Student: The target is YigI, a medium/long-chain acyl-CoA thioesterase from Enterobacterales: MSATLLTPEAALQLVGEIFVYHMPFNRALGLELERYEKEYAQLAFNNQPTLVGNWAQSILHGGAIASALDVAAGLVCVGSTLTRHDSITEEELRQRLSRMGTIDLRVDYLRPGRGQRFTASSTLLRAGNKVAVARVELHNEEQVYIASATATYMVG

The starting design is an 87-residue minibinder: EAEEFLEYAEEGIDGDLSPEEAREIIIELAKLIREVSEESGVKIDVEEFRKYLDKMSPESLKIYFVILYIMLKRAMKKREERERAQQ

How does it sit?

Tutor: Every structure and binding outcome here is computed, with nothing measured. The binder's fourth helix lays Ile63, Val66, Ile67, Ile70 and Met71 across a target surface including Leu14, Ile18, His22, Leu93, Arg94 and Leu97. Binder Lys73 and Arg74 form salt bridges with target Glu17, as does binder Asp14 with target Arg27.

Student: In the binder's second helix, Arg34 hydrogen-bonds to the backbone of target Ser2. Does Arg34 to Phe compromise binding?

Tutor: Yes, predicted binding suffers, and no reliable placement emerges. Phenylalanine's ring cannot donate that hydrogen bond, which may explain it.

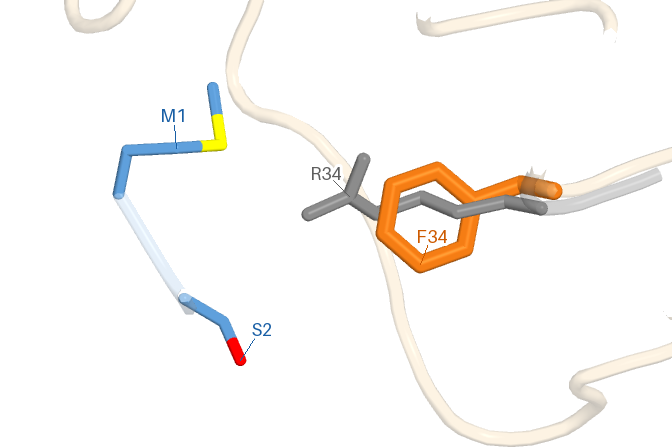
Arg34 to Phe, overlaid on the earlier pose near Met1 and Ser2, with the old side chain gray, the new orange and target residues blue. Only one of the repeated predictions is pictured each time, with dashes for its possible hydrogen bonds; some don't hold up in repeat predictions, and the text doesn't count them.

Student: Next come Phe49 to Arg, Ile70 to Val and Arg74 to Tyr. The old residues meet, respectively, target Met1; Leu14, Glu17, Ile18 and His22; and Gln13 and Glu17. Is this at least as good as the start?

Tutor: It roughly matches it in the prediction. Arg49 pairs with target Glu90, the shorter Val70 loses His22, and Tyr74 gives up its salt bridge, resting against Ala10 and Gln13. Gains and losses may cancel, and the start stays.

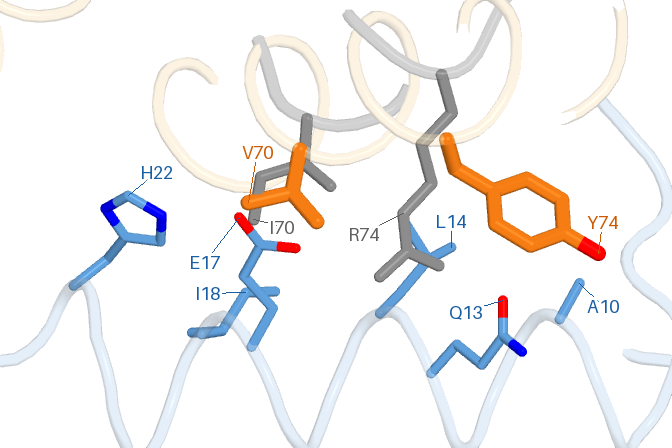
Ile70 to Val and Arg74 to Tyr, with target Ala10, Gln13, Leu14, Glu17, Ile18 and His22.

Student: Binder Tyr52 hydrogen-bonds to target Glu91 and Arg94, Ser60 bonds to Arg94, and Met71 touches Thr4, Leu14 and Glu90. How would you classify Tyr52 to Arg, Ser60 to Asn and Met71 to Ile?

Tutor: Predicted binding increases, so all three are kept. Arg52 reaches target Met1, Asn60 preserves the Arg94 bond, and Ile71 trades Thr4 for Leu6. A branched hydrocarbon may suit those leucines, but no edit can be credited separately.

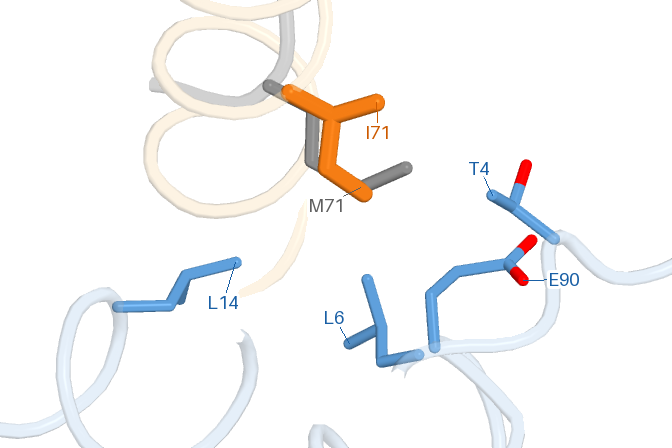
Met71 to Ile, with target Thr4, Leu6, Leu14 and Glu90.

Student: Do Arg52 to Trp, Tyr64 to Lys and Ile70 to Tyr improve on that? The old residues touch target Met1, Arg94 and the Leu14–Ile18 patch, respectively.

Tutor: No, predicted binding declines sharply, with no dependable arrangement. Lys64 could repel target Arg94, or the new rings could crowd the interface.

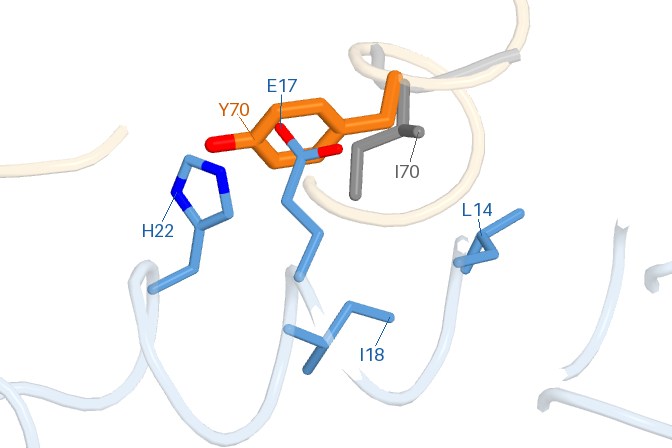
Ile70 to Tyr, overlaid on the earlier pose beside target Leu14, Glu17, Ile18 and His22.

Student: Binder Ile63 lies against target Arg94, Leu97 and Ser98. Does Ile63 to Leu hurt?

Tutor: No, it strengthens predicted binding and is carried forward. Leu63 has the same partners, and binder Ile67 loses target Leu93, so the contacts don't explain the gain. Leucine's greater preference for helices might.

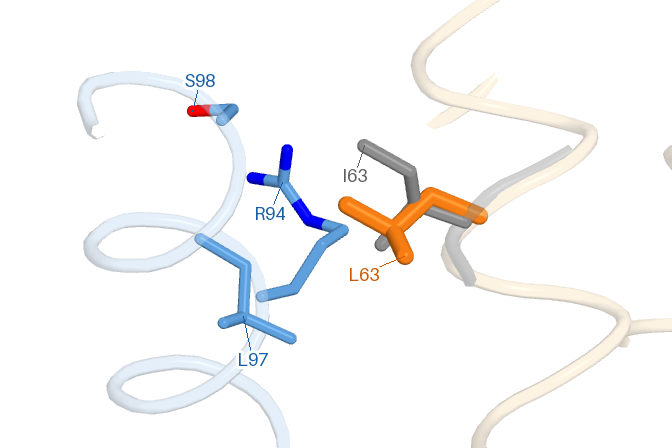
Ile63 to Leu, with target Arg94, Leu97 and Ser98.

Student: In the third helix, Phe49 touches target Met1. Does Phe49 to Tyr keep up with the best design so far?

Tutor: Yes, it is predicted to be about equal, though it isn't adopted. Tyr49 shifts to target Ser2, while binder Arg52 loses a salt bridge with Glu91. The added hydroxyl apparently brings no net benefit here.

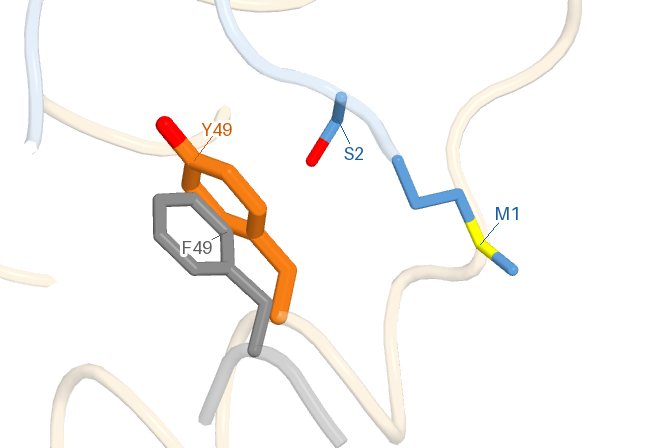
Phe49 to Tyr, with target Met1 and Ser2.

Student: Binder Ile70 covers target Leu14, Glu17, Ile18 and His22. With Ile70 to Leu, is binding increased, decreased or unchanged?

Tutor: Essentially unchanged in the model, so Ile70 stays. Leu70 loses Leu14, and the salt bridges to Glu17 disappear, but binder Ile67 regains Leu93 and Arg74 gains a bond to Gln13. It looks like an even trade.

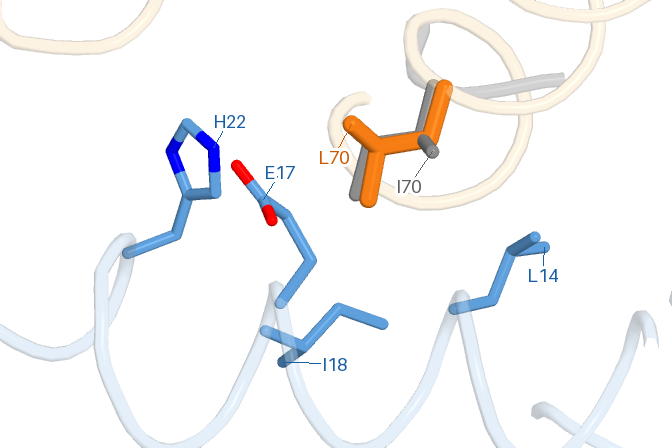
Ile70 to Leu, with target Leu14, Glu17, Ile18 and His22.

Student: Do Arg34 to Asn, Met56 to Trp and Ile70 to Lys improve binding? Arg34 holds target Ser2, the loop residue Met56 touches Arg94, and Ile70 covers the same patch.

Tutor: No, predicted binding falls steeply and the binder sits differently. Asn34 has no lasting partner, Trp56 meets target Gln13, Leu14 and Glu17, and Lys70 pairs with Glu90. A charge on the hydrophobic face may help drive the move.

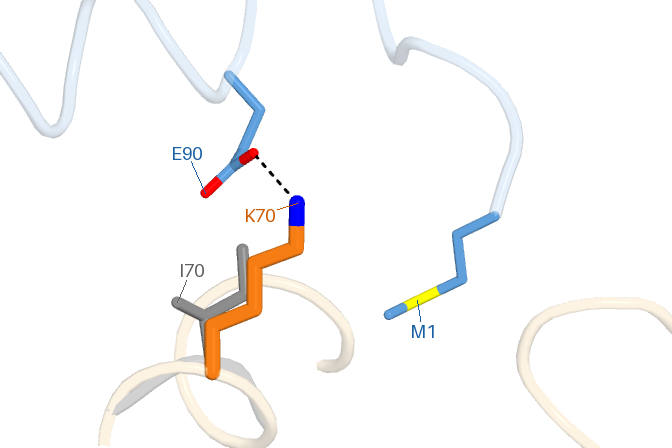
Ile70 to Lys near target Met1 and Glu90, with the old binder overlaid on the new pose.

Student: Binder Ile67, Ile70 and Ile71 all touch target Leu14. Do Ile67 to Trp, Ile70 to Trp and Ile71 to Asn compromise binding?

Tutor: Yes, severely in the prediction, which leaves the placement uncertain. The tryptophans probably overfill the space, while asparagine removes hydrophobic surface.

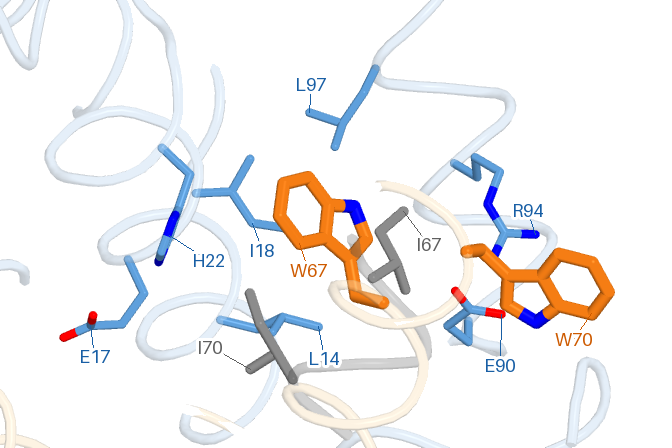
Ile67 to Trp and Ile70 to Trp, with target residues including Leu14, Ile18, His22 and Arg94.

Student: Binder Asp14 pairs with target Arg27, Val66 touches His22, and Lys73 pairs with Glu17. Do Asp14 to Glu, Val66 to Asn and Lys73 to Glu at least equal the best design so far?

Tutor: No, predicted binding falls far short. The binder repositions, and none of the new residues holds a stable contact. Repulsion between Glu73 and target Glu17 is one possible cause.

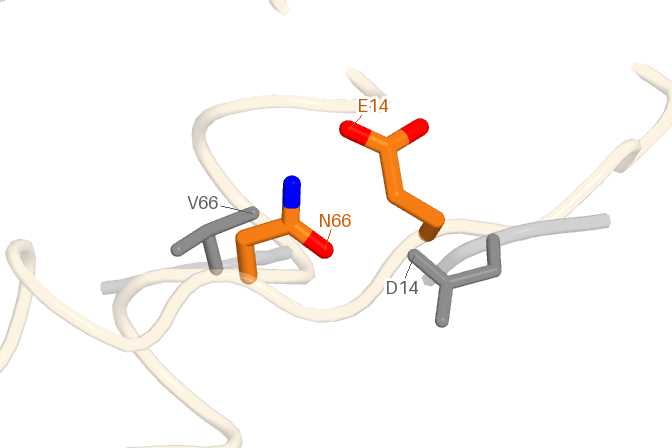
Val66 to Asn and Asp14 to Glu, with the old binder overlaid on the new pose and no target residue near enough to draw.

Student: Binder Ile13 grazes target His22, Met56 touches Arg94, and Leu68 touches Glu90. How would you classify Ile13 to Leu, Met56 to Leu and Leu68 to Met?

Tutor: Predicted binding increases, and all three are retained. Each keeps its partner, while binder Arg34 and Arg74 gain hydrogen bonds to target Thr4 and Gln13. These similarly sized replacements may subtly adjust the fit.

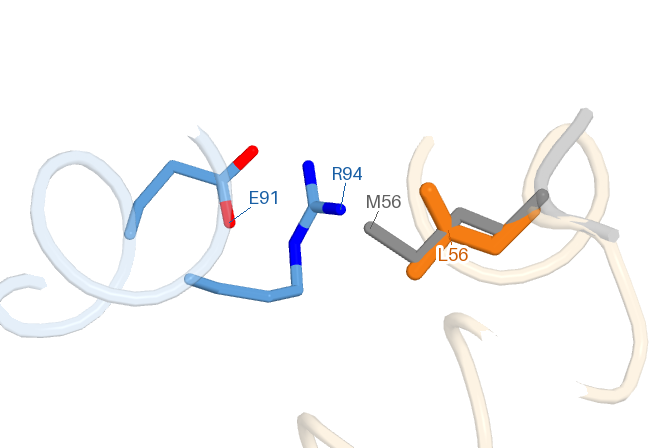
Met56 to Leu, with target Glu91 and Arg94.

Student: Binder Phe49 now touches target Ser2, and Ile70 still covers the Leu14–Ile18 patch. Do Phe49 to Tyr and Ile70 to Leu together improve binding?

Tutor: Yes, predicted binding improves, and both are kept. Tyr49 just brushes target Glu90 and Leu70 loses Leu14, while binder Asn60, Ile67 and Arg74 add contact with Arg94, Leu93 and Ala10. Each edit alone was neutral earlier, so the gain may depend on their pairing or on the intervening edits.

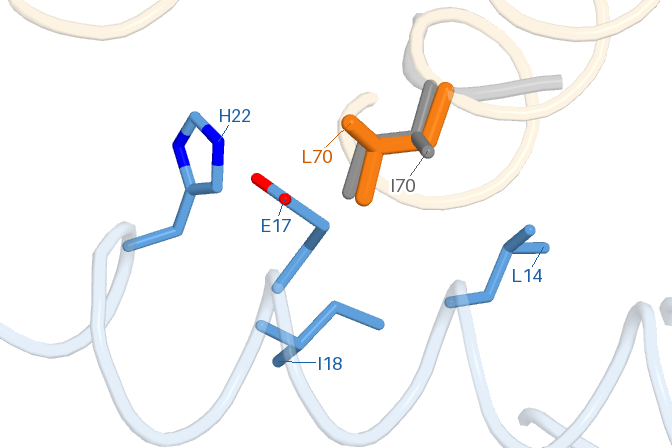
Ile70 to Leu, with target Leu14, Glu17, Ile18 and His22.

Student: Binder Tyr64 hydrogen-bonds to target Glu90 and leans against Arg94. Does Tyr64 to Met weaken binding?

Tutor: No, predicted binding strengthens, and the edit stays. Met64 lies along Glu90, Glu91 and Arg94, and binder Tyr49 now bonds to Glu90. Binder Ile33 and Ile44 also reach target Thr4 and Ala3. Flexible methionine may fit the carbon stems of those charged residues better than a rigid ring.

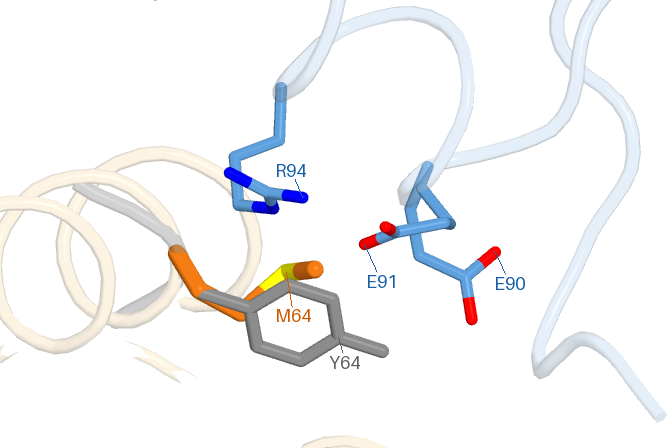
Tyr64 to Met, with target Glu90, Glu91 and Arg94.

Student: Take Tyr49 to Trp, Leu56 to Phe and Ile71 to Leu. The old residues meet target Glu90, Arg94 and the Thr4–Leu6–Leu14 cluster, respectively. Is this at least as good?

Tutor: No, it is predicted to be much weaker, and sits another way. Trp49 lands by target His22, Phe56 by Glu17 and Leu71 by Met23. The larger rings may not fit the earlier arrangement.

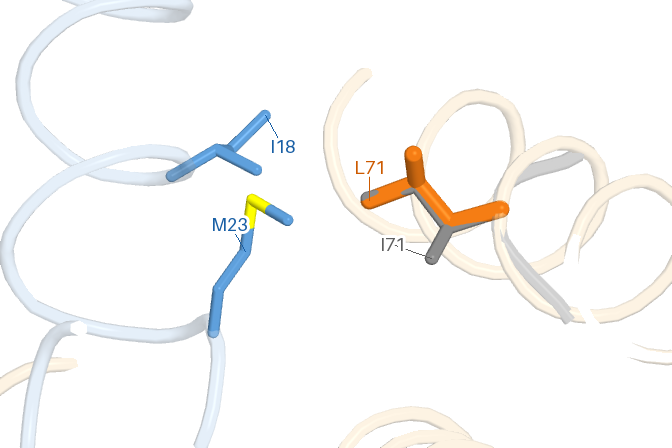
Ile71 to Leu near target Ile18 and Met23, with the old binder overlaid on the new pose.

Student: Binder Arg34 bonds to target Ser2, Ile44 touches Ala3, and Ile71 meets that same cluster. Which way do Arg34 to Leu, Ile44 to His and Ile71 to Leu move binding?

Tutor: Predicted binding decreases greatly, without a trustworthy placement. All three alter contacts with the target's N-terminal stretch, and leucine, like phenylalanine earlier, cannot supply Arg34's hydrogen bond. Any of them could be responsible.

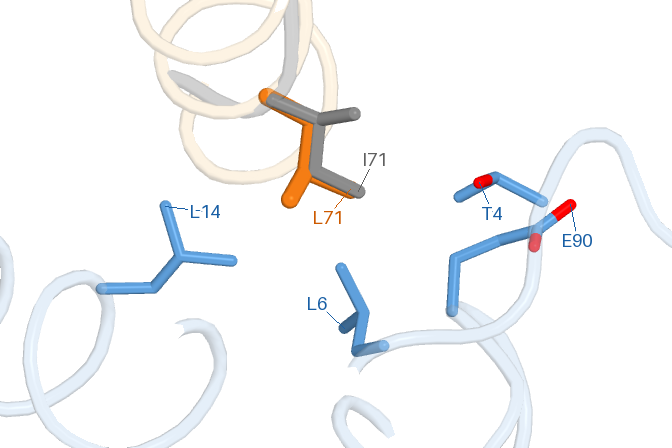
Ile71 to Leu, overlaid on the earlier pose beside target Thr4, Leu6, Leu14 and Glu90.

Student: Binder Val66 rests against target His22. Does Val66 to Arg improve binding?

Tutor: No, this edit alone lowers predicted binding drastically and leaves no convincing complex. A long, charged side chain probably fits poorly in a snug, nonpolar spot.

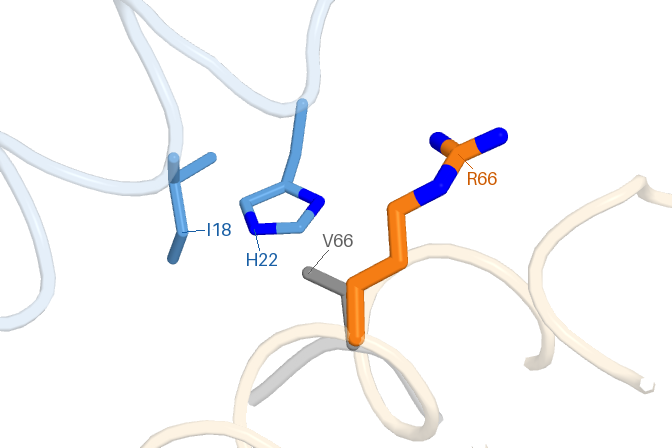
Val66 to Arg, overlaid on the earlier pose beside target Ile18 and His22.

Student: In a binder loop, Val42 touches target Met1. Does Val42 to Glu compromise binding?

Tutor: No, predicted binding is about the same, so Val42 remains. Glu42 still touches Met1, perhaps with its charge facing water.

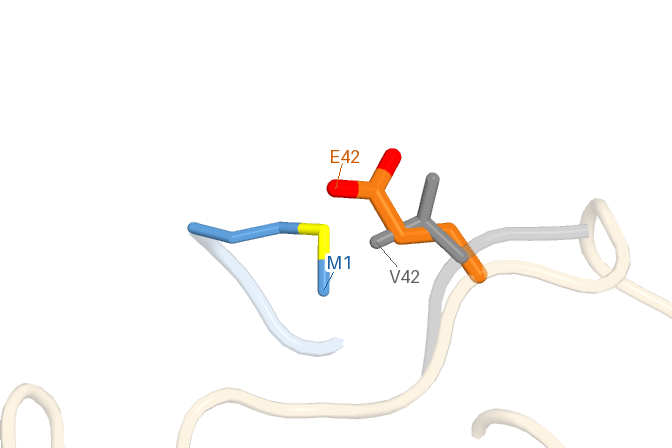
Val42 to Glu, with target Met1.

Student: Which design is best overall?

Tutor: The one completed by Tyr64 to Met, predicted to bind far better than the start, with a confidently modelled interface: EAEEFLEYAEEGLDGDLSPEEAREIIIELAKLIREVSEESGVKIDVEEYRKRLDKLSPENLKLMFVIMYLILKRAMKKREERERAQQ

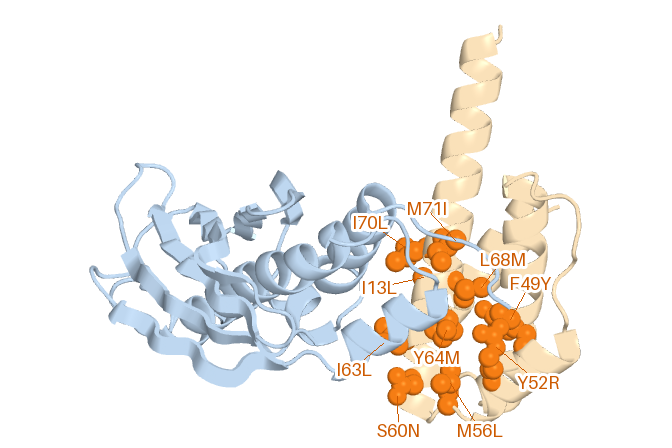
The final complex, target pale blue and binder pale orange, with side chains that differ from the start as orange spheres.

Student: What does this target want from a binder?

Tutor: The predictions favor a fourth helix lined with moderately sized hydrophobic residues. Leu63, Met64, Ile67 and Met68 cover the target's Glu90 to Ser98 stretch, Val66 and Leu70 meet His22 and Ile18, and Ile71 meets Leu6 and Leu14.

Around these, they favor polar partners: binder Arg34 for the backbone of target Ser2, Tyr49 for Glu90, Asn60 for Arg94, Arg74 for Gln13 and Asp14 for Arg27. Of these, only Arg34 has its value shown by a single edit.

Loop position 42 tolerates a charge, but the predictions argue against arginine at 66 and phenylalanine at 34. Less certainly, since these came with other edits, they also discourage large rings at 56, 67 or 70, lysine at 70, and leucine or asparagine at 71.